# Side-chain preferences of a minibinder against ribosomal protein eS24

The surface covered by the binder on small ribosomal subunit protein eS24 from Thermofilaceae comprised arginine-bearing strands, a methionine-containing loop and a helical region with exposed aromatic residues. All structures and binding outcomes were computed, and none were measured.

Target sequence: MSQSTLKIISERVNRMVPRREIIVEIEHWGGGTPTRQQIVETVRNILNLPSSDVVVVRKILTSYGACVTRAYIHVYDSESRARAFEPKYILKRNGLVQEQQQQG

Starting binder, 73 residues: GMLERIFKRYAKSERNRRLAARIMSLYNRAKKNKEDEDAYDAMIDAMFEFAEGVAPERERVVKTFRKVIIELN

The predicted pose of the binder on its target:
């Protein structure tokens, strides 16, 4: 029995970056809207993403009556690429802002 | 800046001039409101479309657009 059910609604590869741009639907009954962290963990697990891949959640839309959450997700092949192409406010929301930068 | 130089050099067709104007408009919107996800994403899509119209120099244009995106952040 899965802890949550994830369906890929659409997927596009943006070759300029590159990144995968994925819309997923996650069913949650009785548990409320999944947290951003839970969404990331579910996506990584279901898609069997390698540890080097970075999942960025852009937008979370919940259909309260249907107990379904739709998430707009970007998958990058490295943290470096994610930090280069995502706005800082998105990086902050996803816990990807690095405060331990080496002195340059 | 970098966008204007790219557009002067590579926006030769009507299609690419229209895309250049669109990119500039979206860039200014995204710079004004960094939480305008629609403008930011549309800008990147338009940049991709523009770069496809300038093969064989697509890679060079993409690298410049990447720098613009990084500086915007």
């Amino acid at each position: 029995m899965s802890q949550s059910t994830l369906k890929i609604i659409s997927e596009r590869v943006n070759r300029m970056v590159p990144r995968r741009e994925i819309i997923v639907e996650i069913e949650h009954w009785g548990g409320g809207t999944p947290t951003r962290q839970q969404i990331v963990e579910t996506v990584r697990n279901i898609l069997n993403l390698p540890s080097s891949d970075v999942v960025v959640v852009r937008k979370i839309l919940t259909s309260y009556g249907a107990c379904v959450t739709r998430a707009y997700i970007h998958v990058y092949d490295s943290e470096s690429r994610a930090r280069a192409f995502e706005p800082k406010y998105i990086l902050k929301r996803n816990g990807l802002v690095q405060e331990q930068q080496q002195q340059g | 800046g970098m966008l204007e130089r790219i557009f002067k050099r590579y926006a030769k067709s009507e299609r690419n001039r229209r895309l250049a104007a669109r990119i500039m408009s979206l860039y200014n919107r995204a710079k004004k409101n960094k939480e305008d996800e629609d403008a930011y994403d549309a800008m990147i899509d338009a940049m991709f479309e523009f770069a496809e119209g300038v093969a064989p120099e697509r890679e060079r244009v993409v690298k410049t657009f990447r720098k613009v995106i990084i500086e915007l952040n």

Each candidate was made from and compared with the best design so far, termed the reference. All mutations were in the binder.

## 1. E37A/I44Y

With E37A/I44Y, computed binding went up sharply. In helix 3, Glu37 had hydrogen-bonded to target Tyr89, which alanine only grazed. Ile44 had scarcely reached target Arg19, whereas tyrosine packed against target Met16, Val17, Arg19 and Phe85 and hydrogen-bonded to the Phe85 backbone. The pose shifted, and binder Asp41 gained a salt bridge to target Arg19. This candidate did not separate the mutations' contributions, and both entered the reference.

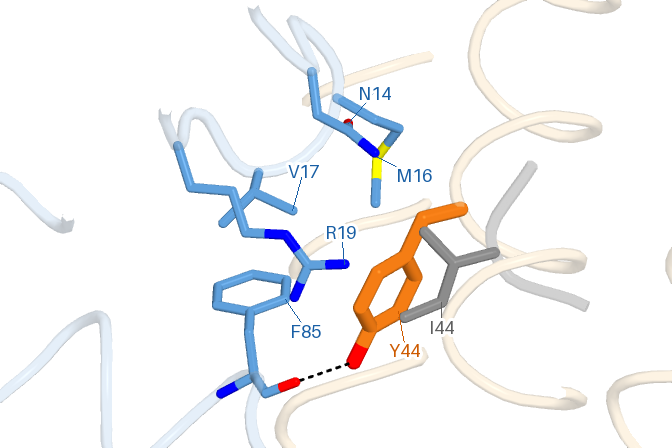
I44Y beside target Met16, Val17, Arg19 and Phe85, with the old side chain gray, the new one orange and target residues blue. Here and below, any dashes link polar atoms that lie close in one sampled model; some don't hold up in repeat predictions, and the text doesn't count them.

## 2. V62M

V62M ranked worse and was dropped. In helix 4, methionine packed against target Met16, which valine had only brushed. The added contact did not explain the decline.

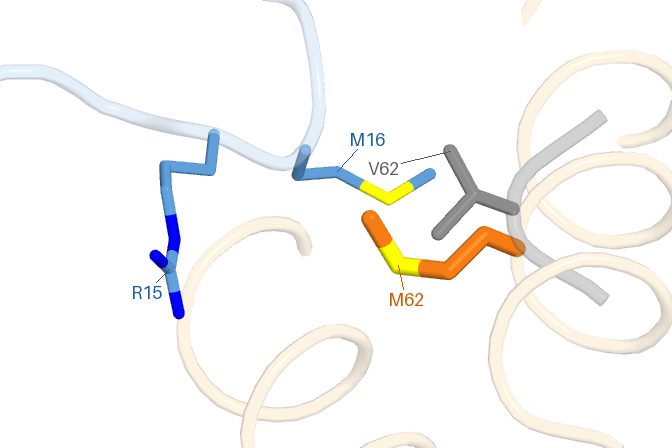
V62M with target Arg15 and Met16.

## 3. K34Y

K34Y was predicted to bind far more weakly. The loop lysine had made only marginal contact with target Pro87. The variant could not be placed reliably, leaving the cause unclear.

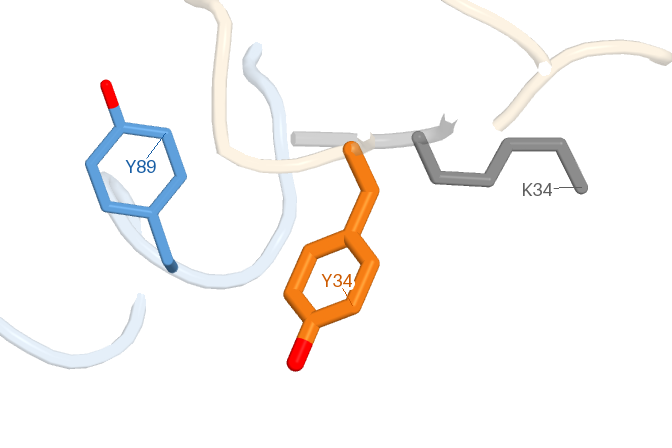
K34Y with target Tyr89.

## 4. A37S/D45E/R66F

For A37S/D45E/R66F, predicted binding was greatly reduced, and the pose was uncertain. Ala37 had contributed little contact, but Asp45 had formed a salt bridge with target Arg12 and a hydrogen bond with target Asn14. Arg66 had hydrogen-bonded to the target backbone at Arg15, Met16 and Val17, which a phenylalanine side chain cannot do. No single mutation could be blamed.

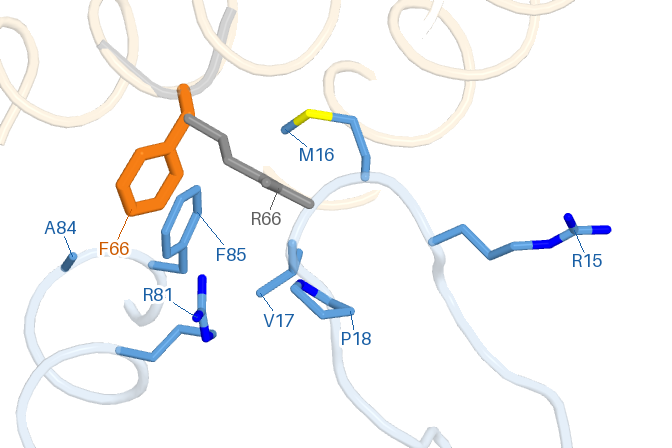
R66F laid onto the reference pose, near target Arg15, Met16, Val17 and Phe85.

## 5. K34E/Y40F/I70V

Computed binding went down with K34E/Y40F/I70V. Positions 34 and 70 remained peripheral, while Phe40 largely lost the packing that Tyr40 had made on target Pro87. That loosening may have contributed, although it was not tested alone.

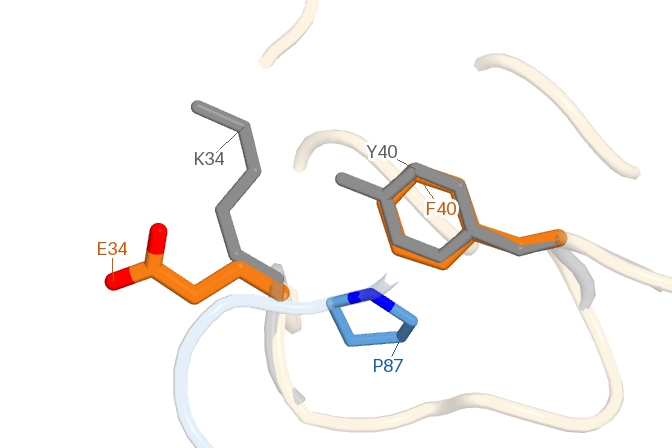
K34E and Y40F with target Pro87.

## 6. N73I

N73I was predicted to be strongly deleterious. The terminal asparagine had hydrogen-bonded to the backbone of target Ala84, whereas isoleucine packed against target Phe85. Nonpolar contact apparently made a poor substitute for the polar one.

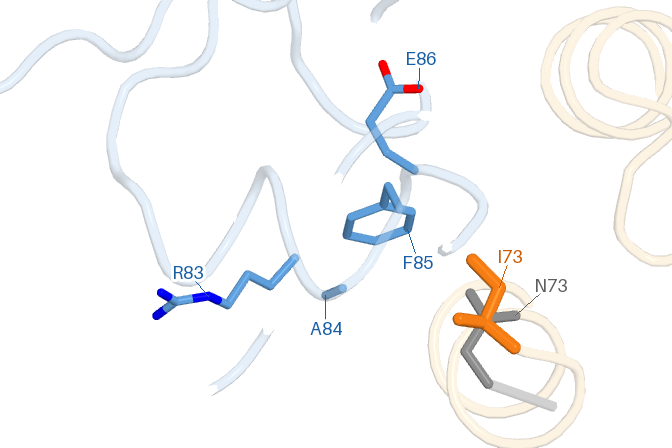
N73I with target Ala84, Phe85 and Glu86.

## 7. A37P

A37P ranked far worse and yielded no dependable pose. Ala37 had lain lightly against target Arg58, Pro87 and Tyr89. Proline lacks a backbone amide hydrogen and restricts local geometry, so it may have disturbed helix 3.

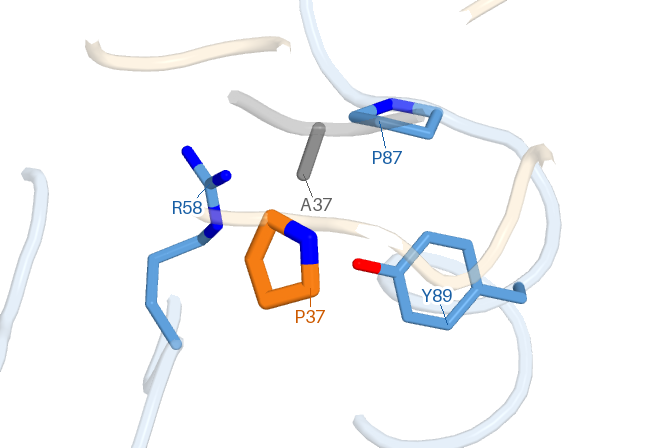
A37P with target Arg58, Pro87 and Tyr89.

## 8. E35K/Y40N

The E35K/Y40N candidate was predicted to bind much more weakly. Lys35 still packed on target Tyr89, now with a backbone hydrogen bond, and Asn40 still met target Pro87. Elsewhere, binder Arg66 lost its bond to the target Arg15 backbone. Removing an aromatic ring or adding positive charge against a basic surface could have been costly, but the contacts did not settle this.

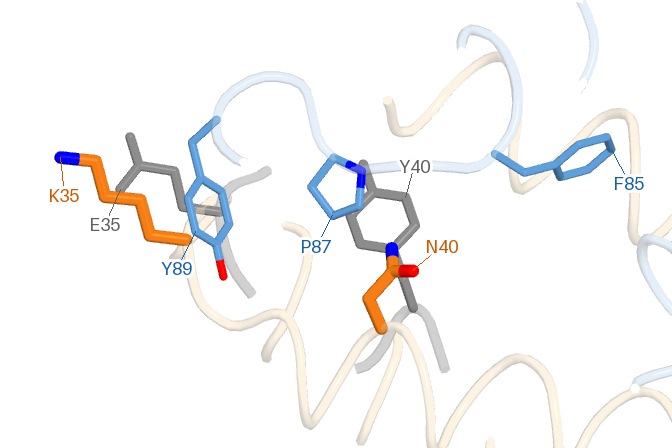
E35K and Y40N with target Phe85, Pro87 and Tyr89.

## 9. D45N/R58P

Predicted binding fell steeply with D45N/R58P, and the binder's placement was doubtful. Asparagine removed the charge that had paired with target Arg12. Replacing binder Arg58 removed a like charge near target Arg15 but put proline into helix 4. Either mutation could have been responsible.

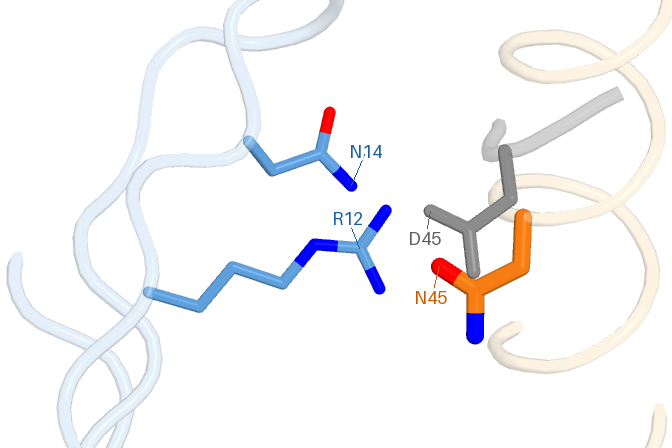
D45N with target Arg12 and Asn14.

## 10. Y44I/R66W

Y44I/R66W ranked much worse, with no trustworthy complex. Isoleucine lacked the ring and hydroxyl of Tyr44, and tryptophan was unlikely to reproduce the bonds from Arg66 to the target loop. Both original residues had packed on target Met16 and Phe85, so the pair probably undermined the same patch.

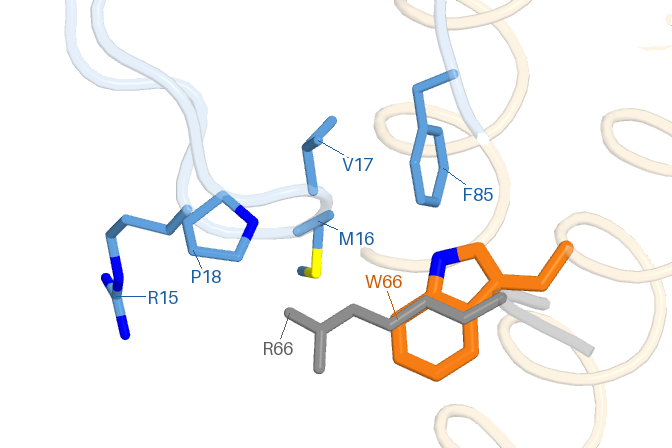
R66W with target Arg15, Met16, Val17 and Phe85.

## 11. V62I

V62I was predicted to be neutral, and the reference kept valine. Like methionine, isoleucine packed more closely on target Met16, suggesting that extra nonpolar contact from this position was not enough to help.

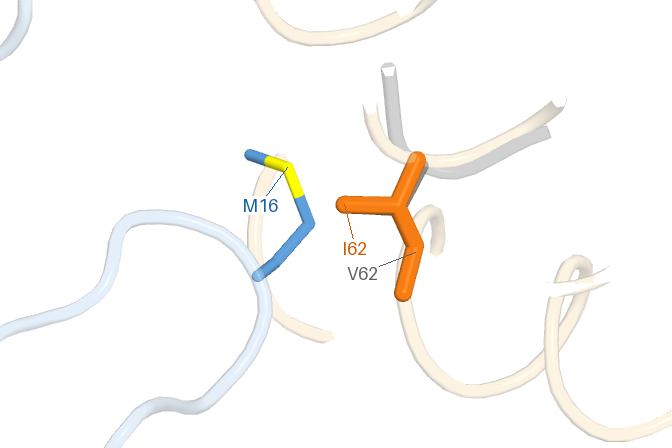
V62I with target Met16.

## 12. A37Y/Y44F/R66Y

Computed binding went down markedly for A37Y/Y44F/R66Y, whose pose was unresolved. The mutations added bulk at position 37 near target Tyr89, deleted the Tyr44 hydroxyl and removed the guanidinium of Arg66. Lost hydrogen bonds to the target backbone were a plausible cause, though crowding could not be excluded.

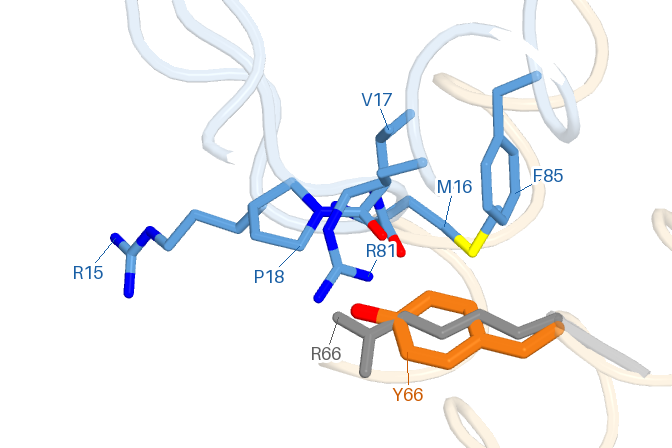
R66Y laid onto the reference pose, near target Arg15, Met16, Val17 and Phe85.

## 13. Y44I

Y44I alone greatly reduced predicted binding. Isoleucine only skimmed target Val17 and Phe85, giving up the tyrosine's broad packing and its hydrogen bond to the Phe85 backbone. Binder Arg66 also lost its bond to the target Val17 backbone. Because Ala37 was retained, this reversion isolated the value of Tyr44, which probably lay in spanning the target's loop and helix.

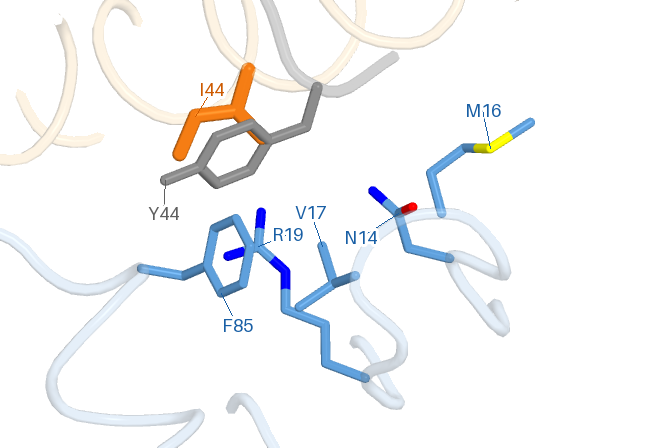
Y44I with target Met16, Val17, Arg19 and Phe85.

## 14. A37G/D45E/V62P

A37G/D45E/V62P was predicted to be highly deleterious, and no reliable pose emerged. Glycine and proline both tend to destabilize helices, and here replaced residues with little target contact. Glutamate kept the charge of Asp45 but may have fitted less well against target Arg12 and Asn14. These effects could not be separated.

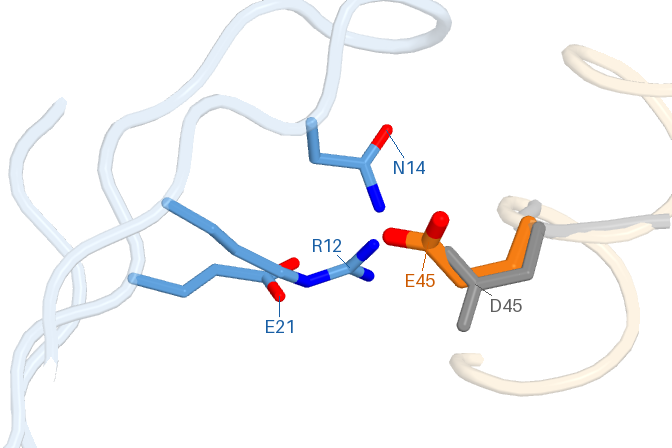
D45E laid onto the reference pose, near target Arg12, Asn14 and Glu21.

## 15. F48A

F48A was predicted to bind more tightly and became the reference. In helix 3, phenylalanine had packed on target Arg15 and Met16, whereas alanine only brushed target Asn14 and Met16. Binder Tyr44 gained a backbone hydrogen bond to target Asn14 and binder Val62 packed on target Met16, although Arg66 lost its bond to target Arg15. Removing the ring may have let the helices settle better around the target loop.

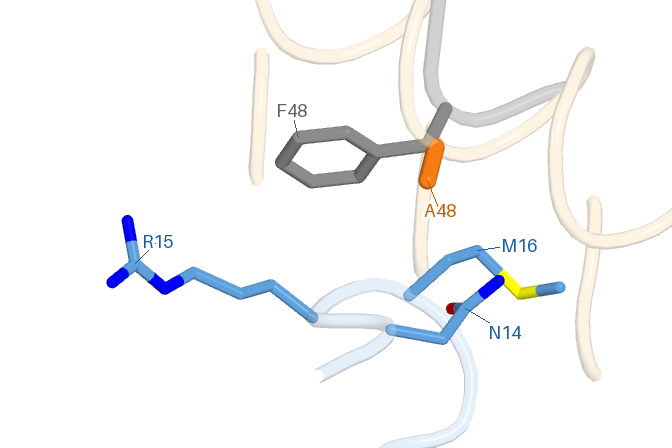
F48A with target Asn14, Arg15 and Met16.

## 16. E35P/A48I/F65L

With E35P/A48I/F65L, the design ranked far worse and could not be positioned with confidence. Proline replaced a loop residue that had packed on and backbone-bonded to target Tyr89. Isoleucine restored bulk at position 48, and leucine removed a ring that had packed on target Met16. Any of these could have mattered.

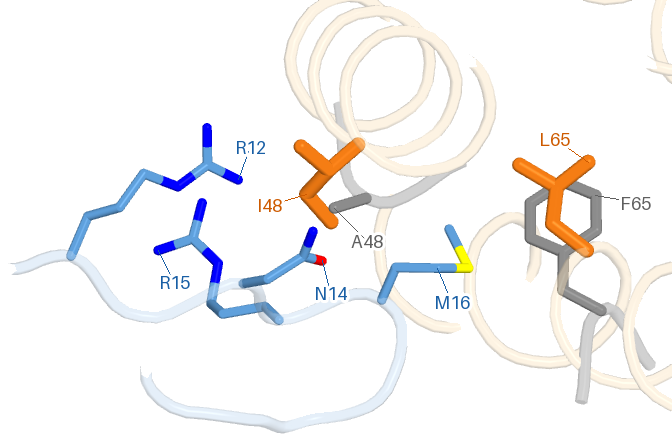
A48I and F65L with target Asn14, Arg15 and Met16.

## 17. E35Q/V62K/T64L

E35Q/V62K/T64L improved predicted binding, and all three mutations were kept. Gln35 retained packing on target Tyr89 but lost the backbone hydrogen bond. Position 64 made no persistent target contact before or after. Where Val62 had packed on target Met16, lysine also packed on target Arg15 and hydrogen-bonded to its backbone. A long side chain with a polar tip may suit this loop, although its contribution was not isolated.

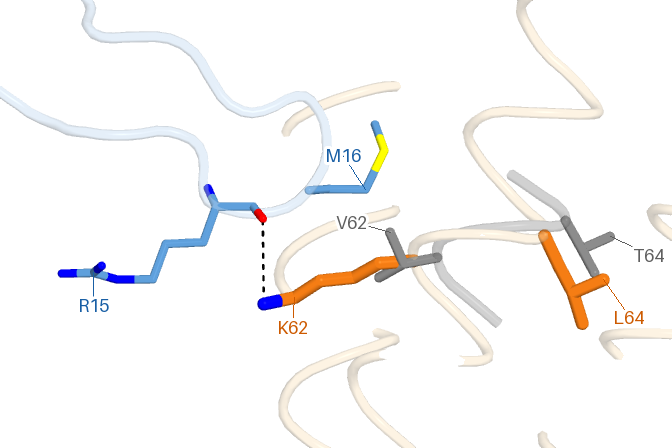
V62K and T64L with target Arg15 and Met16.

## The resulting design and the target's preferences

Candidate 17 was the best overall. It carried E35Q/E37A/I44Y/F48A/V62K/T64L, had a confidently predicted interface and ranked far better than the starting binder.

Final binder sequence: GMLERIFKRYAKSERNRRLAARIMSLYNRAKKNKQDADAYDAMYDAMAEFAEGVAPERERVKKLFRKVIIELN

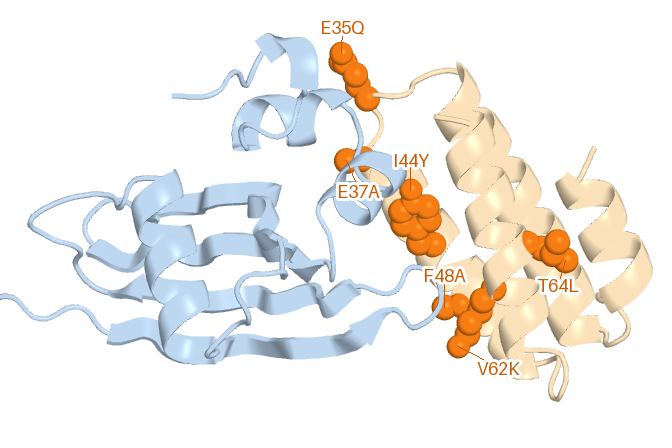
The whole final complex, with the target pale blue, the binder pale orange and side chains that differ from the start as orange spheres.

The predictions favored a binder built around target Met16 and Phe85. The clearest preferences were tyrosine at binder position 44, supplying both a ring and a hydrogen bond, and small alanine at 48. Binder Met47, Phe65 and Ile69 completed the nonpolar packing, while Tyr40 and Gln35 covered target Pro87 and Tyr89.

The favored designs also met the target loop's backbone with long hydrogen-bond donors, binder Arg66 and finally Lys62. They paired binder Asp41 with target Arg19 and Arg58, and binder Asp45 with target Arg12. These roles rested on contacts and combined mutations, and so were less firmly established.

As single mutations, the predictions disfavored tyrosine at binder position 34, proline at 37, isoleucine at 44 or 73, and methionine at 62. Aromatic residues at 66, replacements at 40 or 45, and prolines in helix 4 fared poorly in combinations. Overall, the predictions favored packing accompanied by hydrogen bonds to the target backbone over added nonpolar bulk alone.